Interviewer: The target is cytochrome c oxidase assembly factor 6 from Tremellales: MFGLFSSSSSSPPPTTSTNPPNKAERQACWDSRDTYFTCLTDNGVRLAGEEGKGVCEKEKEVYSRNCGKSWIDYFNKRRALELRQKATFDAASKQRDENPANVGR

The starting binder is a nanobody, numbered sequentially along its chain: QVQLQESGGGLVQAGGSLRLSCAASGTIFSINFMGWYRQAPGKERELVAGIFDDGGTIYADSVKSRFTISRDNAKNTVYLQMNSLKPEDTAVYYCAADNPDDPSDQYWGQGTQVTVSS

Predicted complex (target, then binder):
């Protein structure tokens, strides 16, 4: 016999849903993530959320609609880390290979 | 390619505790999220708790402060400590694992029954 409680749980916004996304919903989330991140990169924005007003607003709205908040927080943090690691690697490579005048950096 | 094996389910009285385990094996190097979902009869499967590879956690509001997720990276195992159990926690609990870079790369365990009697 079911232990059913109140059925009034349908009022939260879709982006707060705890239902597991199906394959199409996951694809939409990750596609909109990639579209938003490409827009940030194209506009020289390093940290998601710091793009300023009017920049990538449509892309951010679609991303926020298609992905759960916890996934958004994770993806944004992961992008920031990956960009920081890439900048560190690129600086080290330039220091070794391209410019003897920068010896010791 | 990834296999998930749940254990630790069972029958417990309200107010009791259980600890679920989910051991991952196979090609697990691309898995950056592991978590628990549950499905009660006649309901949709819902997120209970999850843990990311950076240690970040998420919880359903209904289980916050009662459930704790943790991970043992050496064993590729995720644990769900469930305290202060209520009859409404009765469900089949499923372990899930995701690769956040590939939407087709999601894996599920076969589920473990948790029954909380009043």
């Amino acid at each position: 016999m079911f232990g059913l409680f109140s059925s009034s749980s349908s009022s939260p916004p879709p982006t707060t849903s705890t239902n597991p996304p199906n394959k199409a919903e996951r694809q939409a989330c990750w596609d909109s993530r990639d579209t938003y991140f490409t827009c940030l990169t194209d506009n020289g924005v390093r940290l998601a959320g710091e793009e300023g007003k009017g920049v990538c607003e449509k892309e951010k709205e679609v991303y926020s609609r298609n992905c759960g908040k916890s996934w958004i927080d994770y993806f944004n943090k992961r992008r920031a880390l990956e960009l920081r690691q890439k900048a560190t690697f690129d600086a080290a490579s330039k220091q070794r290979d391209e410019n003897p005048a920068n010896v010791g950096r | 390619q990834v296999q998930l094996q749940e254990s630790g389910g069972g029958l417990v009285q309200a107010g009791g505790s259980l600890r679920l385990s989910c051991a991952a094996s196979g090609t697990i190097f691309s898995i950056n999220f592991m978590g628990w979902y549950r499905q009660a009869p006649g309901k949709e499967r819902e997120l209970v708790a999850g843990i990311f590879d950076d240690g970040g956690t998420i919880y359903a509001d209904s289980v916050k402060s009662r459930f704790t997720i943790s991970r043992d990276n050496a064993k590729n195992t995720v644990y769900l400590q469930m305290n202060s159990l209520k009859p409404e926690d009765t469900a089949v609990y499923y372990c899930a694992a995701d690769n956040p870079d590939d939407p087709s790369d999601q894996y599920w365990g076969q589920g473990t029954q948790v029954t909380v009697s009043s």

Designer: Every structure and outcome here is computed, and none has been checked by experiment.

Interviewer: What happens with P103F, in the nanobody's CDR3?

Designer: It scores below the starting design. The proline lies against the target's R26, Q27 and W30, and its backbone hydrogen-bonds to R26. The mutant cannot be placed reliably on the target, so any explanation is tentative, but phenylalanine may be too bulky here. We keep the proline.

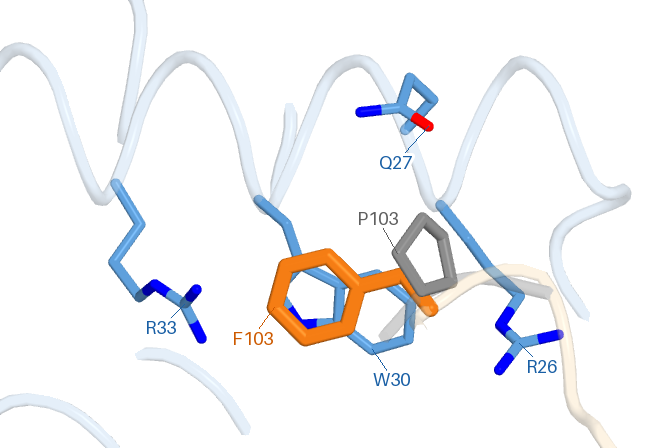
P103F laid onto the earlier pose beside target R26, Q27, W30 and R33, with the old side chain gray, the new one orange and target residues blue. Each close-up shows one of several predicted models, with close polar atoms joined by dashes; the text goes by what most predictions agree on, which may be fewer bonds.

Interviewer: How about I58E, in CDR2?

Designer: This mutant scores far above the start and becomes the best design so far. Isoleucine only rests against the target's S70, whereas glutamate keeps that contact and adds a hydrogen bond. A carboxylate can accept a bond from a serine hydroxyl, which probably makes it the more suitable neighbor.

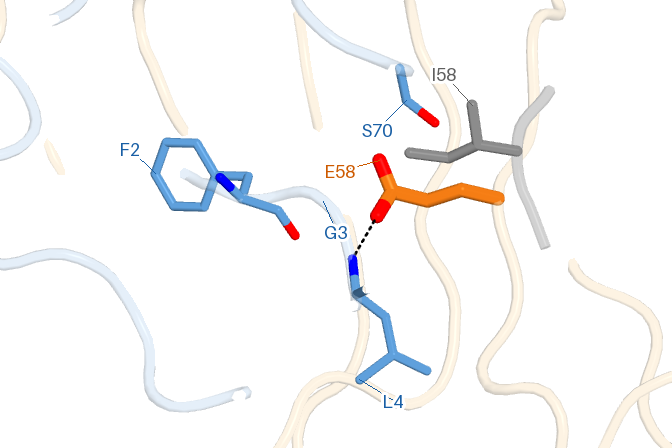
I58E with target F2, G3, L4 and S70.

Interviewer: And F52Y, in the same loop?

Designer: It falls far below the best design so far. The phenylalanine sits against the target's S70, W71 and Y74, and with tyrosine no dependable binding arrangement emerges. The only addition is a hydroxyl, so I suspect this largely aromatic patch lacks either room or a partner for it.

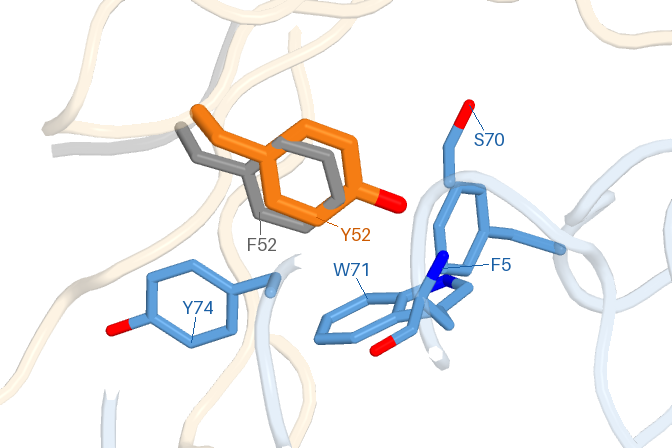
F52Y with target F5, S70, W71 and Y74.

Interviewer: What does D98I do in CDR3?

Designer: It scores below the best design so far. Isoleucine still touches the target's W71 but cannot make the aspartate's salt bridge to R26. Two framework hydrogen bonds also disappear, from binder E44 to target N19 and between the backbones of binder L47 and target T18. The cost may therefore extend beyond the charge pair, and D98 stays.

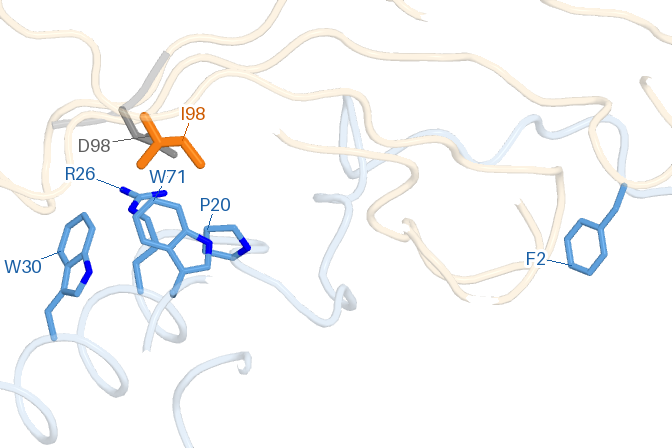
D98I with target F2, P20, R26, W30 and W71.

Interviewer: Staying in CDR3, what about P100V?

Designer: That scores above the best design so far and takes its place, with E58 carried along. Proline contacts the target's W71 and F75, while valine reaches W30 and Y74 as well. The backbone hydrogen bonds to target W30 and R33 survive. A small, branched, nonpolar side chain seems to fill this aromatic cluster more fully.

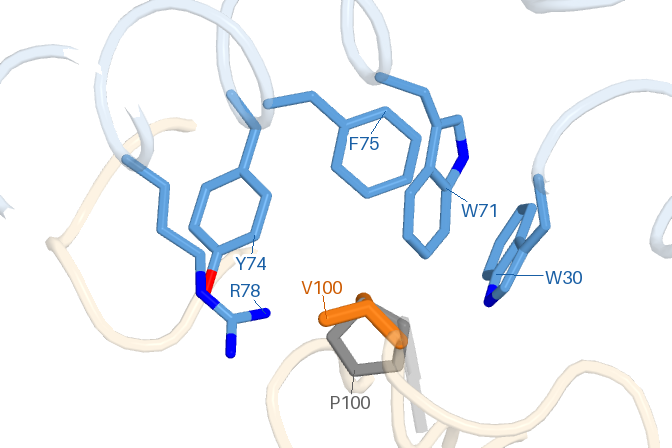
P100V with target W30, W71, Y74, F75 and R78.

Interviewer: How does S104Q fare, further along the loop?

Designer: It scores about level, so it is not adopted. Serine only grazes the target's K23, while the longer glutamine lies against K23 and hydrogen-bonds to target Q27. Those added contacts bring no evident gain, perhaps because water serves such polar groups equally well.

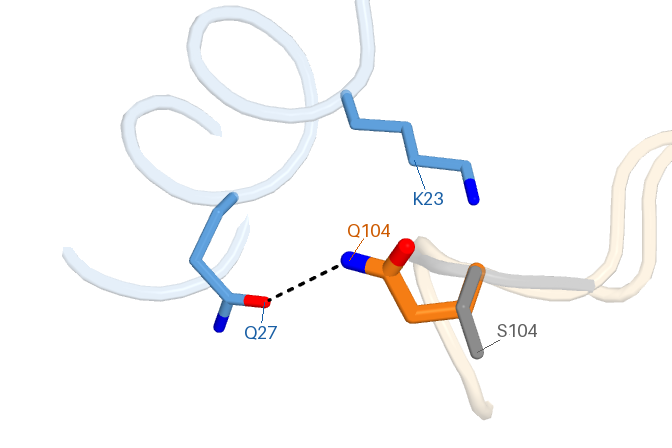
S104Q with target K23 and Q27.

Interviewer: Back in CDR2, what comes of D53W?

Designer: The mutant scores below the best design so far. Aspartate both touches the target's Y74 and hydrogen-bonds to it, but tryptophan hardly reaches it. One might expect the two aromatic side chains to stack, yet the geometry apparently does not favor that.

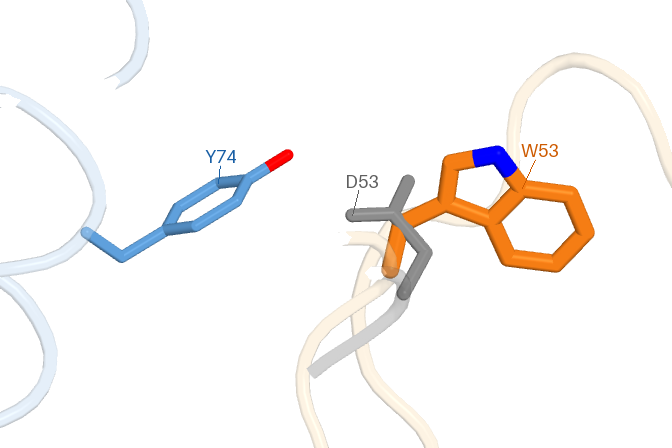
D53W with target Y74.

Interviewer: What about D102S, in CDR3?

Designer: The outcome is essentially unchanged, and we keep the aspartate. It merely brushes the target's R26 and W30, and serine brushes only W30. With so little contact either way, this charge seems to contribute little.

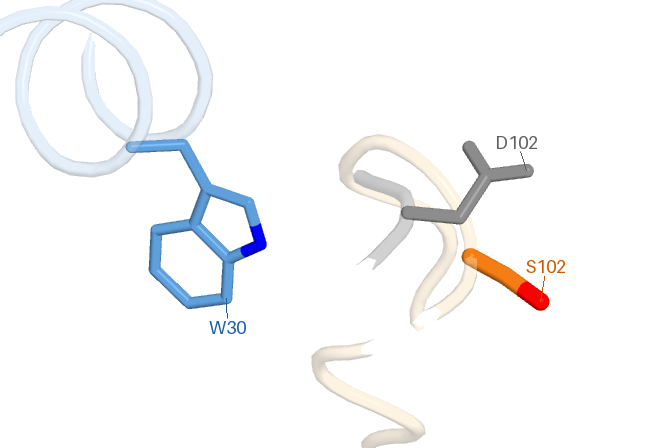
D102S with target W30.

Interviewer: And E58Y, in CDR2?

Designer: It scores far below the best design so far. In this comparison both side chains simply lie against the target's S70, though the mutant loses the contact between framework L47 and target T18. That hardly accounts for so large a drop. Together with the isoleucine result, it suggests this spot prefers a flexible acidic side chain to a largely nonpolar one.

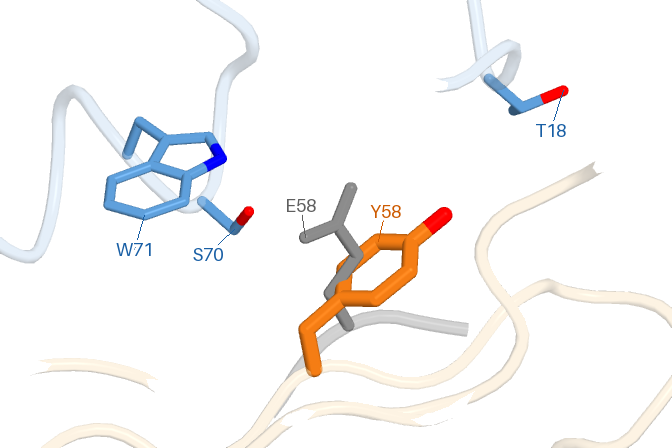
E58Y with target T18, S70 and W71.

Interviewer: What does P103A do in CDR3?

Designer: It comes out roughly even, so proline remains. Alanine keeps the backbone hydrogen bond to the target's R26 and still touches R26 and Q27. It gives up target W30, and binder L47 leaves target T18. The proline ring looks dispensable when its replacement is small.

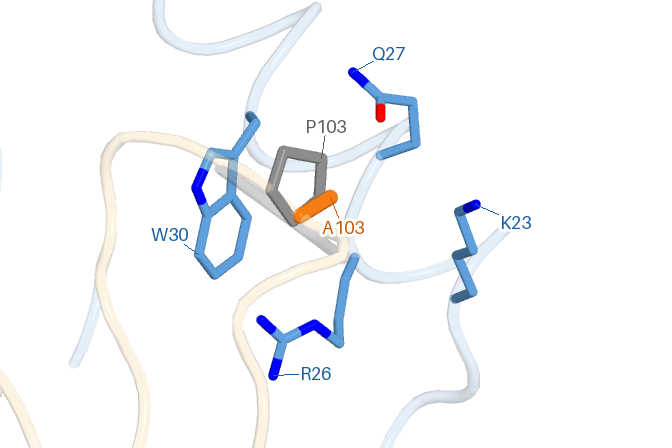
P103A with target K23, R26, Q27 and W30.

Interviewer: What happens when CDR3 takes D98R/N99D/P103F together?

Designer: The combination scores far below the best design so far. Arginine at 98 still touches the target's W71 but loses the salt bridge to R26. Position 99 stays marginal, and F103 retains the proline's contacts. Elsewhere, binder N32 loses a hydrogen bond to target Y74, while binder L47 and Q106 part from target T18 and R26. P103F has already done poorly alone, but I cannot divide the blame here.

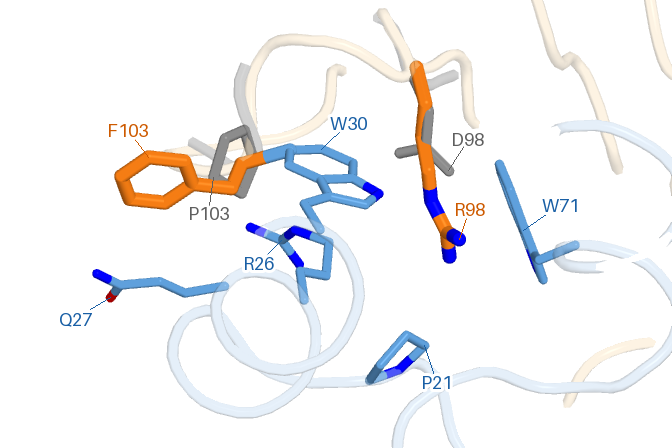
P103F and D98R with target P21, R26, Q27, W30 and W71.

Interviewer: And D53S/E58I/V100I, across CDR2 and CDR3?

Designer: This mutant lands far below the best design so far. It alters residues facing the target's Y74, S70 and the aromatic cluster around W71, and its placement is too uncertain to read new contacts. Undoing the helpful glutamate at 58 is a plausible contributor, though the other mutations may matter too.

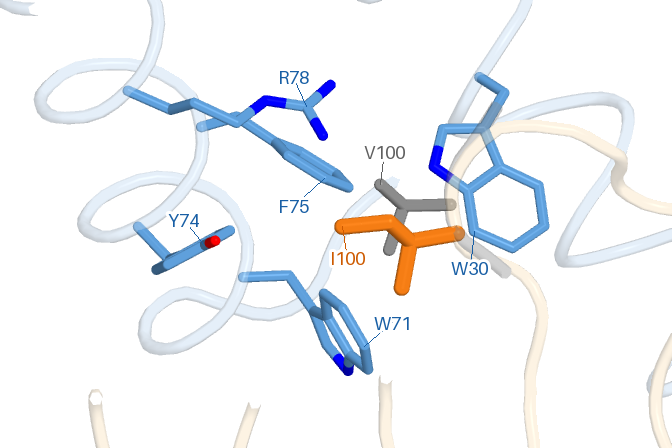
V100I with target W30, W71, Y74, F75 and R78.

Interviewer: What about D53S/V100I/D105L, in those same loops?

Designer: It scores far below the best design so far, and the contacts do not show why. S53 keeps the hydrogen bond to the target's Y74. I100 keeps the backbone bonds and trades contact with target W30 for R78. The backbone of L105 even gains a hydrogen bond to target R26, and binder S104 settles against target K23. Removing two acidic residues near a target surface rich in lysine and arginine might hurt, but no mutation is isolated.

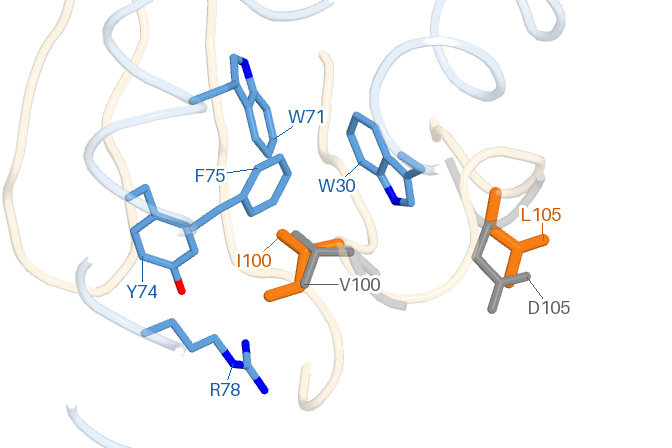
V100I and D105L with target W30, W71, Y74, F75 and R78.

Interviewer: How does D53P/S104Q/Q106T fare, again in CDR2 and CDR3?

Designer: It scores above the best design so far, and all three mutations are carried forward. P53 rests on the target's Y74 without the aspartate's hydrogen bond, Q104 only skims target K23 and R26, and position 106 switches from target R26 to P20. Binder E58 regains its hydrogen bond to target S70, and binder D98 fits more closely against target R26. Meanwhile binder N32 loses target Y74, and binder E44 loses its bond to target N19.

The pattern suggests a modest reseating of the nanobody. S104Q alone made little difference, but that does not tell us which mutation helps in this combination.

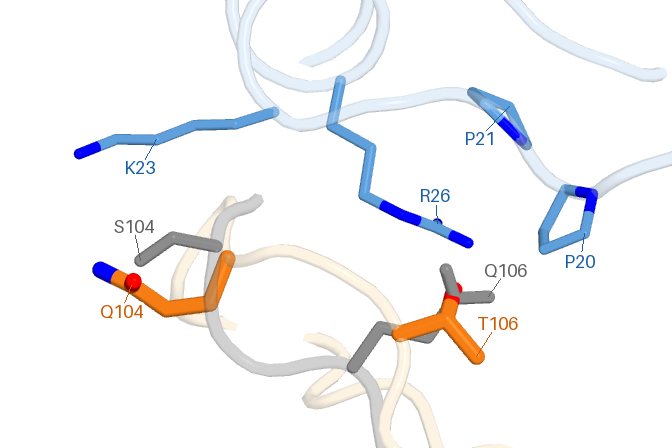
Q106T and S104Q with target P20, P21, K23 and R26, the old binder laid onto the new pose.

Interviewer: On that background, what does D98R do alone in CDR3?

Designer: It scores about the same, so aspartate stays. Arginine forfeits the salt bridge but lies against the target's P21, R26 and W71. Framework R45 gains contact with target P20, and the backbones of binder V100 and P103 recover hydrogen bonds to target W30 and R26, although binder E58 loses its bond to target S70. These gains may offset the losses, so the salt bridge appears replaceable in this setting.

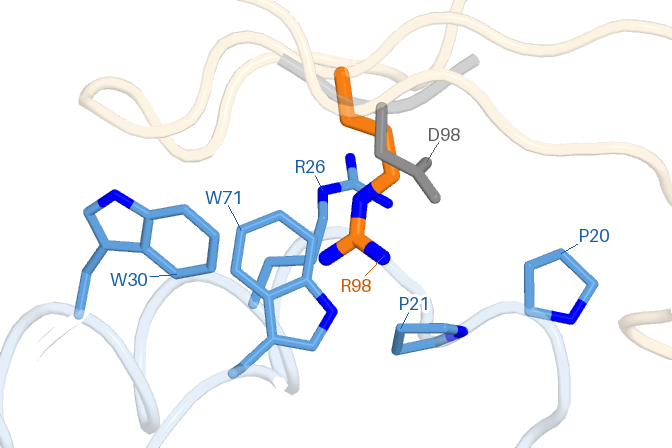
D98R with target P20, P21, R26, W30 and W71.

Interviewer: What about E58I/N99D/V100I, spanning CDR2 and CDR3?

Designer: That scores below the best design so far. I58 touches the target's S70 without hydrogen-bonding to it, and position 99 still only grazes target W30. Like valine, I100 contacts target W71 and Y74, and it adds a backbone bond to W30. Losing the glutamate fits the earlier results at 58, but the mutations cannot be separated.

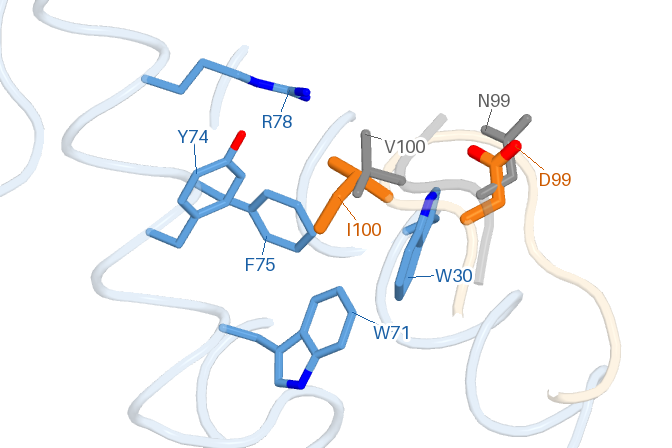
V100I and N99D with target W30, W71, Y74, F75 and R78.

Interviewer: And P103F by itself, in the current CDR3?

Designer: It scores below the best design so far. Proline touches the target's R26, Q27 and W30, whereas phenylalanine keeps W30 and swaps the other two for K23. Since alanine was tolerated earlier, the likely problem is a large ring fitting poorly against this helix.

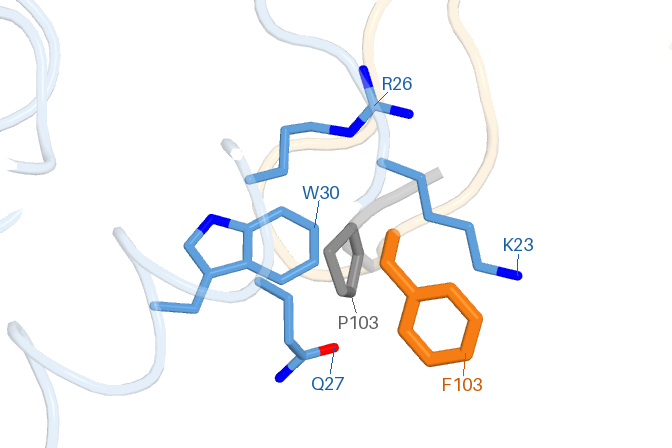
P103F with target K23, R26, Q27 and W30.

Interviewer: Which design comes out best overall?

Designer: The one carrying D53P/I58E/P100V/S104Q/Q106T. It scores far above the start, though its predicted interface is only moderately confident.

Its sequence is: QVQLQESGGGLVQAGGSLRLSCAASGTIFSINFMGWYRQAPGKERELVAGIFPDGGTEYADSVKSRFTISRDNAKNTVYLQMNSLKPEDTAVYYCAADNVDDPQDTYWGQGTQVTVSS

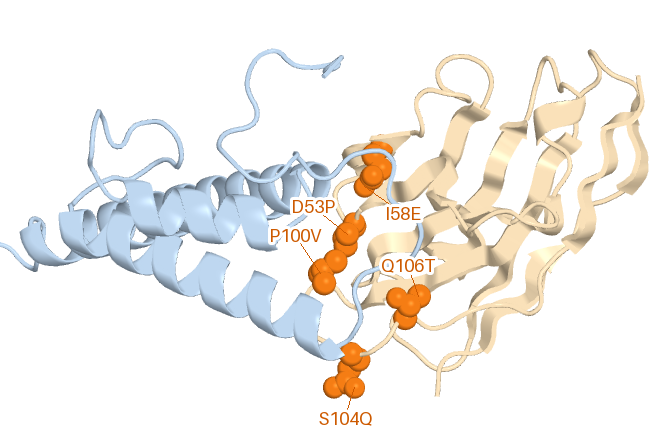
The whole final complex, with the target pale blue, the binder pale orange and side chains that differ from the start as orange spheres.

Interviewer: So what does this target want from a binder?

Designer: The predictions favor nonpolar side chains of the right size on the target's W71 and Y74, supplied by binder F33, F52, P53 and V100. Around them, they favor acidic residues with suitable partners. The best supported is binder E58 at target S70. Binder D54, D101 and D98 pair with target K77, R78 and R26, although the first two are untested and arginine can stand in at 98.

Binder position 103 suits something small, proline or alanine, against target R26 and Q27. Binder Y37, T106 and W108 cover P20 in the target's loop, while binder positions 102 and 104 look more forgiving.

The predictions argue against tyrosine at binder position 52, tryptophan at 53, isoleucine or tyrosine at 58, isoleucine at 98 and phenylalanine at 103. Isoleucine at 100 appears only in combinations that score below the best design of their stage, so its own effect is unknown, and valine is the supported choice.